# Changes to a nanobody against a Sordariomycetes ABM domain-containing protein

The target is an ABM domain-containing protein from Sordariomycetes.

Target sequence: MFVLVPLCDVPSREKSDRLLELIARIAPFTARSEPECRAYAWFRNAEDTDAVPGHWVRGIEVYETQEANRETHRAGEAYREFRAAVAAEGLLNGYPDMRFWRATGVGFLTRAPINMMADREATKNQYIIVQDLSPKQGAKSKVLDTLGSVVNSVESVSSVGSFWVLERENKEDGDDVIVFARFDCKNSYEAFMATDAGQTWKTVGDLCQAALTTTWTEAGIGFLGR

Starting nanobody, numbered sequentially: QVQLQESGGGLVQAGGSLRLSCAASGNIIGLFPTGWYRQAPGKERELVAGITSGGSTDYADSVKGRFTISRDNAKNTVYLQMNSLKPEDTAVYYCAVHIGSTGFDSNHARYWGQGTQVTVSS

A model of the two together, with the target as the first chain:
Amino acid sequence: MFVLVPLCDVPSREKSDRLLELIARIAPFTARSEPECRAYAWFRNAEDTDAVPGHWVRGIEVYETQEANRETHRAGEAYREFRAAVAAEGLLNGYPDMRFWRATGVGFLTRAPINMMADREATKNQYIIVQDLSPKQGAKSKVLDTLGSVVNSVESVSSVGSFWVLERENKEDGDDVIVFARFDCKNSYEAFMATDAGQTWKTVGDLCQAALTTTWTEAGIGFLGR
Amino acid sequence: QVQLQESGGGLVQAGGSLRLSCAASGNIIGLFPTGWYRQAPGKERELVAGITSGGSTDYADSVKGRFTISRDNAKNTVYLQMNSLKPEDTAVYYCAVHIGSTGFDSNHARYWGQGTQVTVSS
């Protein structure tokens, strides 16, 4: 699996709305016509922070192969229109965070296939956590072990729809880790963080030389799993 | 918004040394690549040195063996140790943080410092 967790520097809220409108035209075509794309979902920022301003947007994209993204997805008409509009309308401040990721074997993308475009009542309150982690030298395996303990508790917590631990697709690019977590609502996330498992998750930061947690809201765009 | 602040510039004789610092206000130094760039009057800005989140380093050919990039994640700071300075090293030095991992192309940098002047006299 070839994974992207894009982070887009968008100049304003109005341009964020426009960017997401264009992506919303891509997502239905990808769902219908790109079976090697296993997930394609985009989110609004839930917070305005120093590192990640509130009008930036984030997504997750999962492909069976790099070719499914590079050759199939990028060849689509809606994608080409999106790229043209980004350039003509100045929708991005430079190149987004497009680092390549792969599954560590810890956690899961989704319990069952979900379509944010079709099942609005079940998905509209979803609360997404993306955590960027840089382990201390020699600590990556302990970070993964600690997250594995959290995942063991998460498997019985139905309010958690995703808890997926990713690593750099190429090991030479570093020991970085991303956690992609999805809760059915913000209150469920807050309740989980108060549990022993949530406290264990917090201790991961002690194993890291840097950590950044960002929070995102569902935007009715895309799907996870097939 | 993340802010970067360079310090440590100044006037030094050829053969001397300086240490530049770049302090960030956000918790990003250990998560994203950081680069040092320089721009002399009338010239384009060029990469001097870069360090990835994983600690891998890259240097311009003109500074290899003389300059060392390093970081202190506890202080959220990146350093450039400049030894054996030459008049040709005279420039404003900038630090920048990159979003993504496609290298140290200045067009992919998101946050820039204000710059610090380094002047190397003969």

All structures and effects on binding described here are computed predictions, not measurements.

## S to R at position 101, G to S at 103 and R to G at 110

The predicted affinity conferred by these CDR3 changes exceeds that of the starting sequence. Binder R110 originally forms a salt bridge with target D9 and a hydrogen bond to the target's N93 backbone. R101 takes over both, whereas S101 only grazed target R99. G110 and S103 make no stable contact, but binder T102 now packs against target D97 and R99. Relocating the positive charge may seat the loop better, although no change is isolated. This variant becomes the parent sequence.

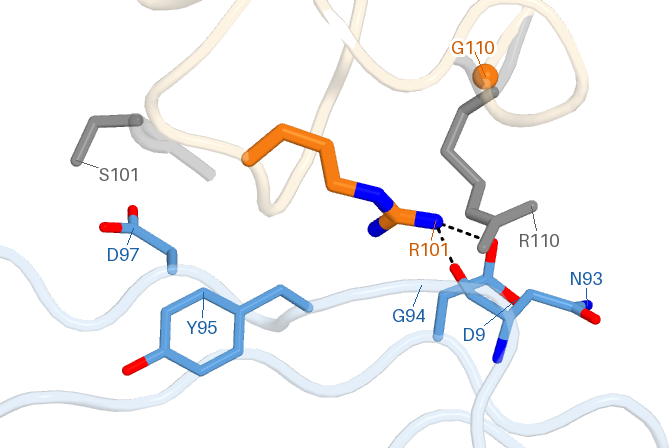
S to R at position 101 and R to G at 110 near target D9 and N93, with the old binder overlaid on the new pose (old side chains gray, new orange, target blue). Only one of the repeated predictions is pictured each time, with dashes for its possible hydrogen bonds; some don't hold up in repeat predictions, and the text doesn't count them.

## I to W at position 99 and R to H at 101

These CDR3 changes bring a large predicted impairment of binding, and no reliable pose emerges. In the parent sequence, I99 rests against target A51 and W56. Tryptophan may be too bulky there, while the shorter, mostly neutral histidine is a poor substitute for arginine opposite target D9. Neither change is retained.

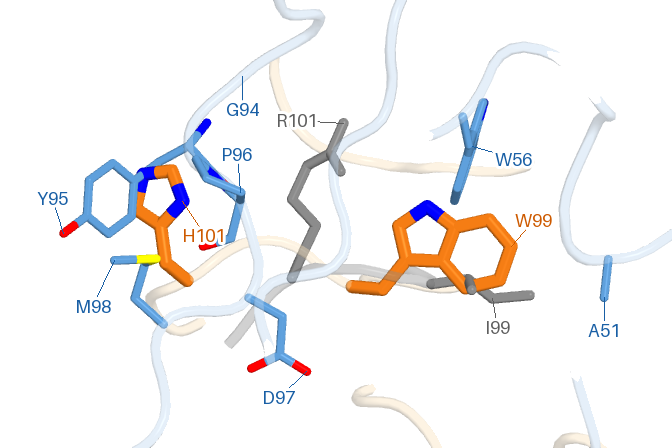
I to W at position 99 and R to H at 101, overlaid on the earlier pose near target A51, W56 and Y95.

## L to F at position 31 and G to Y at 100

For this pair, predicted binding is far lower, and the nanobody cannot be placed with confidence. L31 in CDR1 normally lies against two target strands, at D132 to S134 and A210 to L212, where a rigid ring may fit poorly. G100 in CDR3 shares a backbone hydrogen bond with target D97, a close approach that tyrosine could obstruct. The parent sequence stands.

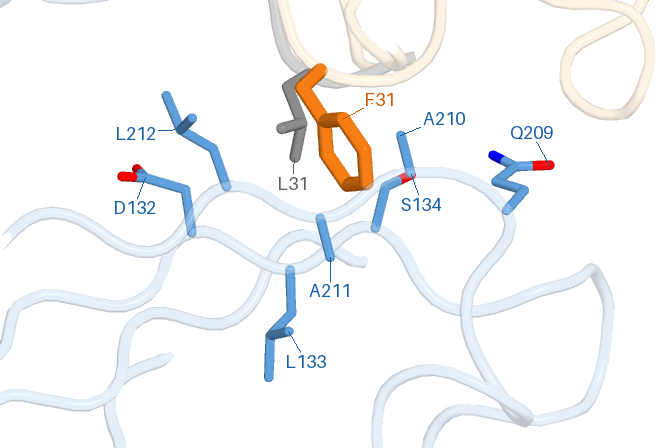
L to F at position 31, overlaid on the earlier pose beside target D132 to S134 and Q209 to L212.

## I to L at position 29, H to L at 98 and H to S at 108

Predicted affinity is roughly maintained in this trial. None of the original residues, in CDR1 and CDR3, touches the target consistently, and afterwards only S108 brushes target N93. Binder N27 gains a hydrogen bond to the target's Q209 backbone, while binder T102 trades packing on target D97 and R99 for hydrogen bonds to the P96 and M98 backbone. These shifts appear to balance, and the parent sequence is kept.

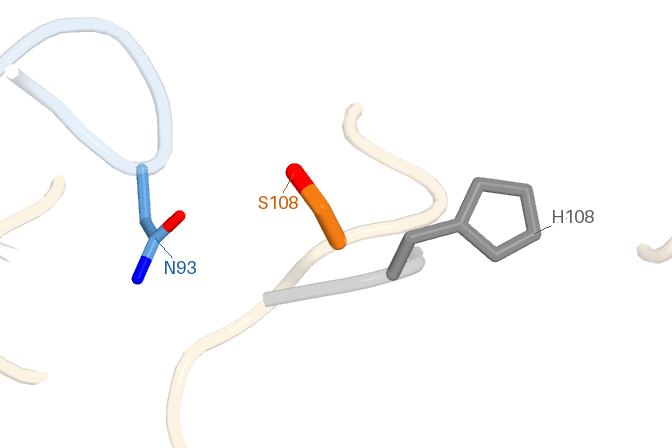
H to S at position 108 beside target N93.

## I to L at position 29 and S to K at 56

This variant's engagement with the target is predicted to intensify. In CDR2, S56 had no stable contact, but the longer, positively charged K56 forms a salt bridge with D173 on an acidic target helix. L29 remains off the interface, and binder N27 again bonds to the target's Q209 backbone. The salt bridge is the likelier explanation, since L29 also appeared in the preceding neutral trial. Both changes enter the parent sequence.

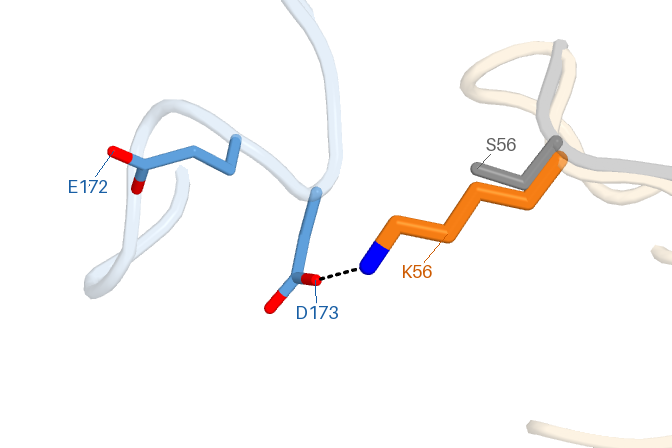
S to K at position 56 beside target E172 and D173.

## G to L at position 30, G to S at 54 and D to E at 105

The predicted affinity conferred by these changes trails that of the parent sequence by far, with no dependable pose. G30 in CDR1 lightly touches target S134, D176 and A210, and G54 in CDR2 skirts target D173 and G174. Either glycine may occupy a space too tight for its replacement. D105 in CDR3 has no stable contact to lose. All three changes are discarded.

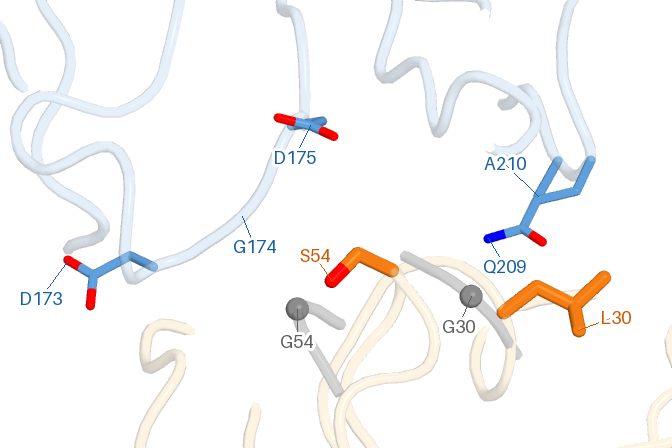
G to L at position 30 and G to S at 54, with target D173, G174, Q209 and A210.

## G to A at position 30 and H to S at 108

What follows from these changes is a predicted enhancement of binding. Where G30 made only glancing contacts, A30 packs against target Q209, suggesting room for a methyl group. Position 108 makes no stable contact with either side chain. The gain comes despite the loss of a backbone hydrogen bond between binder N27 and target A211, and of packing by binder I28 on target L212 and binder T102 on target R99. Both changes are carried forward.

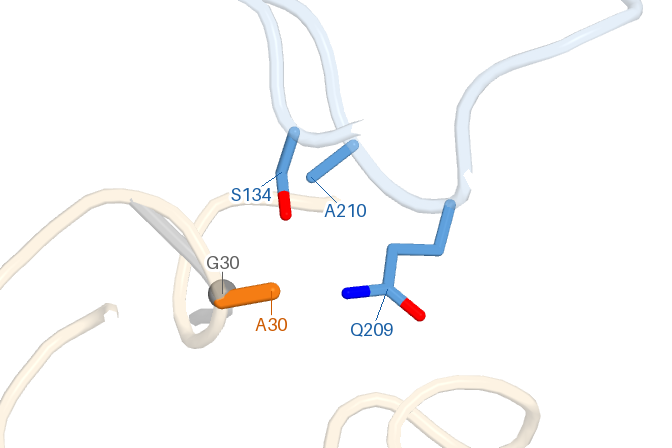
G to A at position 30 near target S134, Q209 and A210.

## L to K at position 31 and S to N at 53

For these changes, predicted binding is much lower, and the nanobody adopts a different pose. K31 leaves the strands that held leucine and instead contacts target D50. In CDR2, N53 loses the hydrogen bond that serine made to target D176. A charged side chain is plausibly ill suited to the partly nonpolar leucine site. The parent sequence is unchanged.

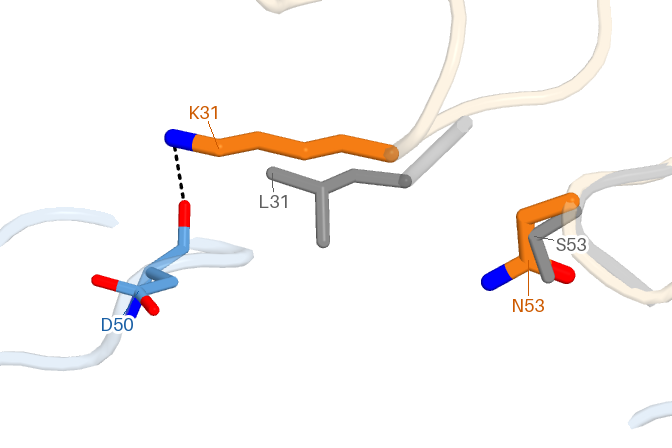
L to K at position 31 and S to N at 53, with target D50 and the old binder overlaid on the new pose.

## L to F at position 31 and R to I at 101

Predicted affinity worsens sharply, and no credible pose is found. Phenylalanine again replaces the leucine on the target's strands, while isoleucine cannot supply arginine's salt bridge to target D9 or its hydrogen bond to the N93 backbone. Either could be responsible, and both are dropped.

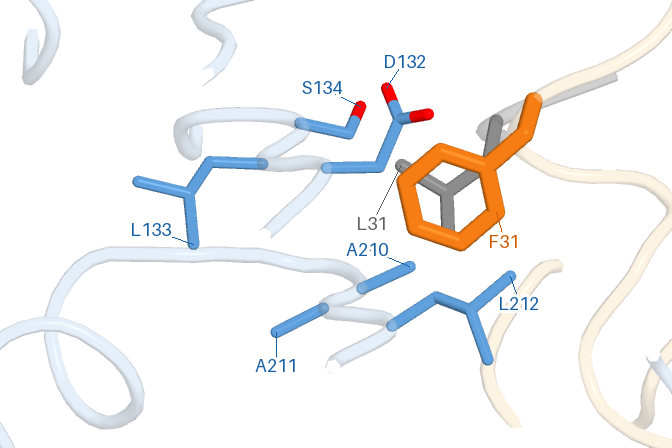
L to F at position 31 among target D132 to S134 and A210 to L212.

## N to S at position 27, F to L at 32 and S to T at 53

This variant's predicted engagement fades markedly, leaving its placement uncertain. In the parent sequence, N27 bonds to the target's Q209 backbone, F32 packs on target L212, and S53 bonds to target D176. The smaller CDR1 residues may fall short of their partners, and threonine's extra methyl group may crowd the CDR2 contact. None is adopted.

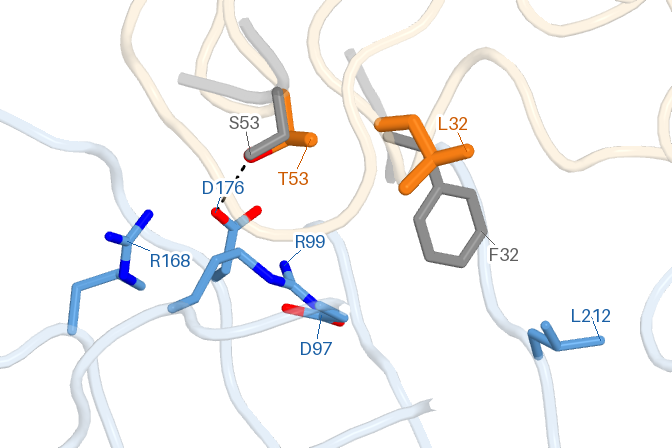
S to T at position 53 and F to L at 32, with target R168, D176 and L212.

## N to P at position 27, L to M at 31 and T to V at 102

The predicted affinity conferred by these changes falls far below that of the parent sequence, without a trustworthy pose. Proline constrains CDR1 and removes asparagine's amide, and methionine reshapes the leucine contact. Valine resembles threonine in size but lacks the hydroxyl with which T102 can bond to the target's P96 and M98 backbone. Their separate effects are unresolved, and the parent sequence stays.

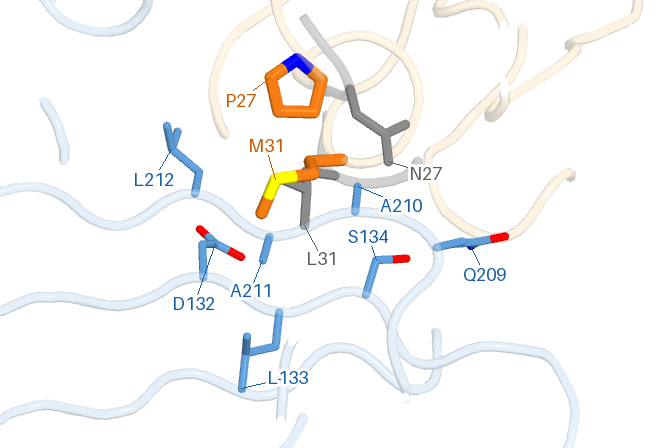
L to M at position 31 and N to P at 27, with target D132 to S134 and Q209 to L212.

## R to L at position 101 and T to I at 102

Changing these CDR3 residues greatly impairs predicted binding. L101 packs on target Y95 and I102 on target F100, but the salt bridge to target D9 and the hydrogen bonds to the N93, P96 and M98 backbone disappear. Binder V2 and N27 also lose contacts. Nonpolar packing seems a poor exchange for these polar interactions, and neither change is kept.

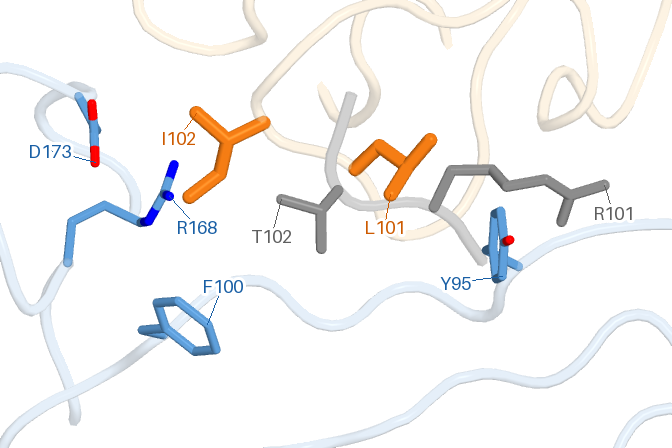
R to L at position 101 and T to I at 102 near target Y95 and F100, with the old binder overlaid on the new pose.

## R to G at position 101, S to H at 108 and A to Y at 109

For this CDR3 variant, predicted binding is far lower. Y109 extends alanine's contact with target N93 to G94 and Y95, and binder A30 gains a backbone hydrogen bond to target S134. However, G101, like H108, makes no stable contact. The missing salt bridge to target D9 is the probable cost, consistent with every other trial that replaces R101. The parent sequence is retained.

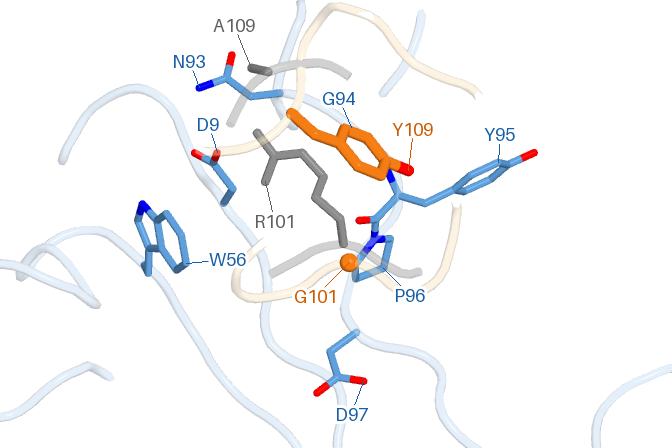
A to Y at position 109 and R to G at 101, with target D9 and N93 to D97.

## N to R at position 27 and G to S at 54

Predicted affinity worsens substantially. R27 preserves asparagine's contacts with target Q209 and A210 and adds a backbone hydrogen bond to A211. S54 packs on target D173, which glycine only skirted, while binder I99 loses target W56. These contacts do not explain so large a decline, though S54 also featured in an earlier unfavorable trial. Both changes are set aside.

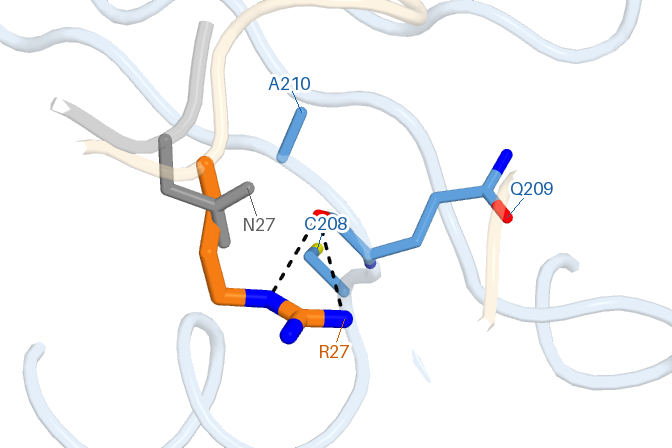
N to R at position 27 beside target C208, Q209 and A210.

## The final design and the target's preferences

The best design comes from the seventh trial and carries L29, A30, K56, R101, S103, S108 and G110. Its interface is confidently modelled, and its predicted binding is far better than at the start.

Final sequence: QVQLQESGGGLVQAGGSLRLSCAASGNILALFPTGWYRQAPGKERELVAGITSGGKTDYADSVKGRFTISRDNAKNTVYLQMNSLKPEDTAVYYCAVHIGRTSFDSNSAGYWGQGTQVTVSS

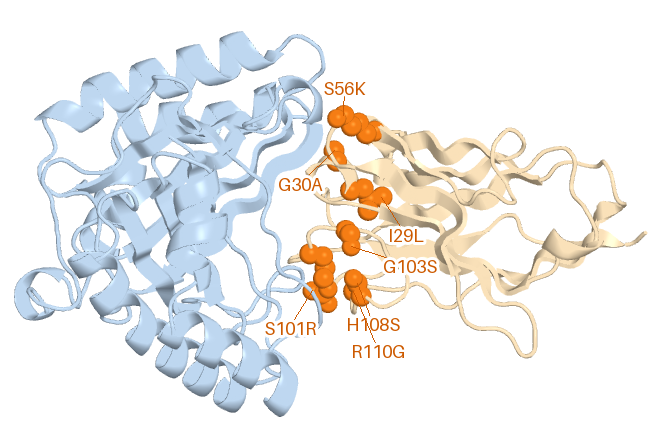
The final complex, with the target pale blue, the binder pale orange and changed side chains as orange spheres.

The predictions favor a binder that pairs positive charges with the target's acidic residues: arginine at 101 for target D9, and lysine at 56 for target D173. On the target's strands, they favor leucine at binder position 31, flanked by a small alanine at 30 and by F32 against target L212. Binder N27, S53 and T102 provide hydrogen bonds to target Q209, D176 and the P96 and M98 backbone, respectively. Binder I99 packs on target A51 and W56, while the unchanged Q1, V2 and Y111 hold the target's D50 and A51, and framework N73 meets target Q209.

The predictions argue most consistently against replacing binder L31 or R101. Bulky residues at 30, 99 or 100, serine at 54 and loss of the hydroxyl at 102 also warrant caution, although each was tried only alongside other changes.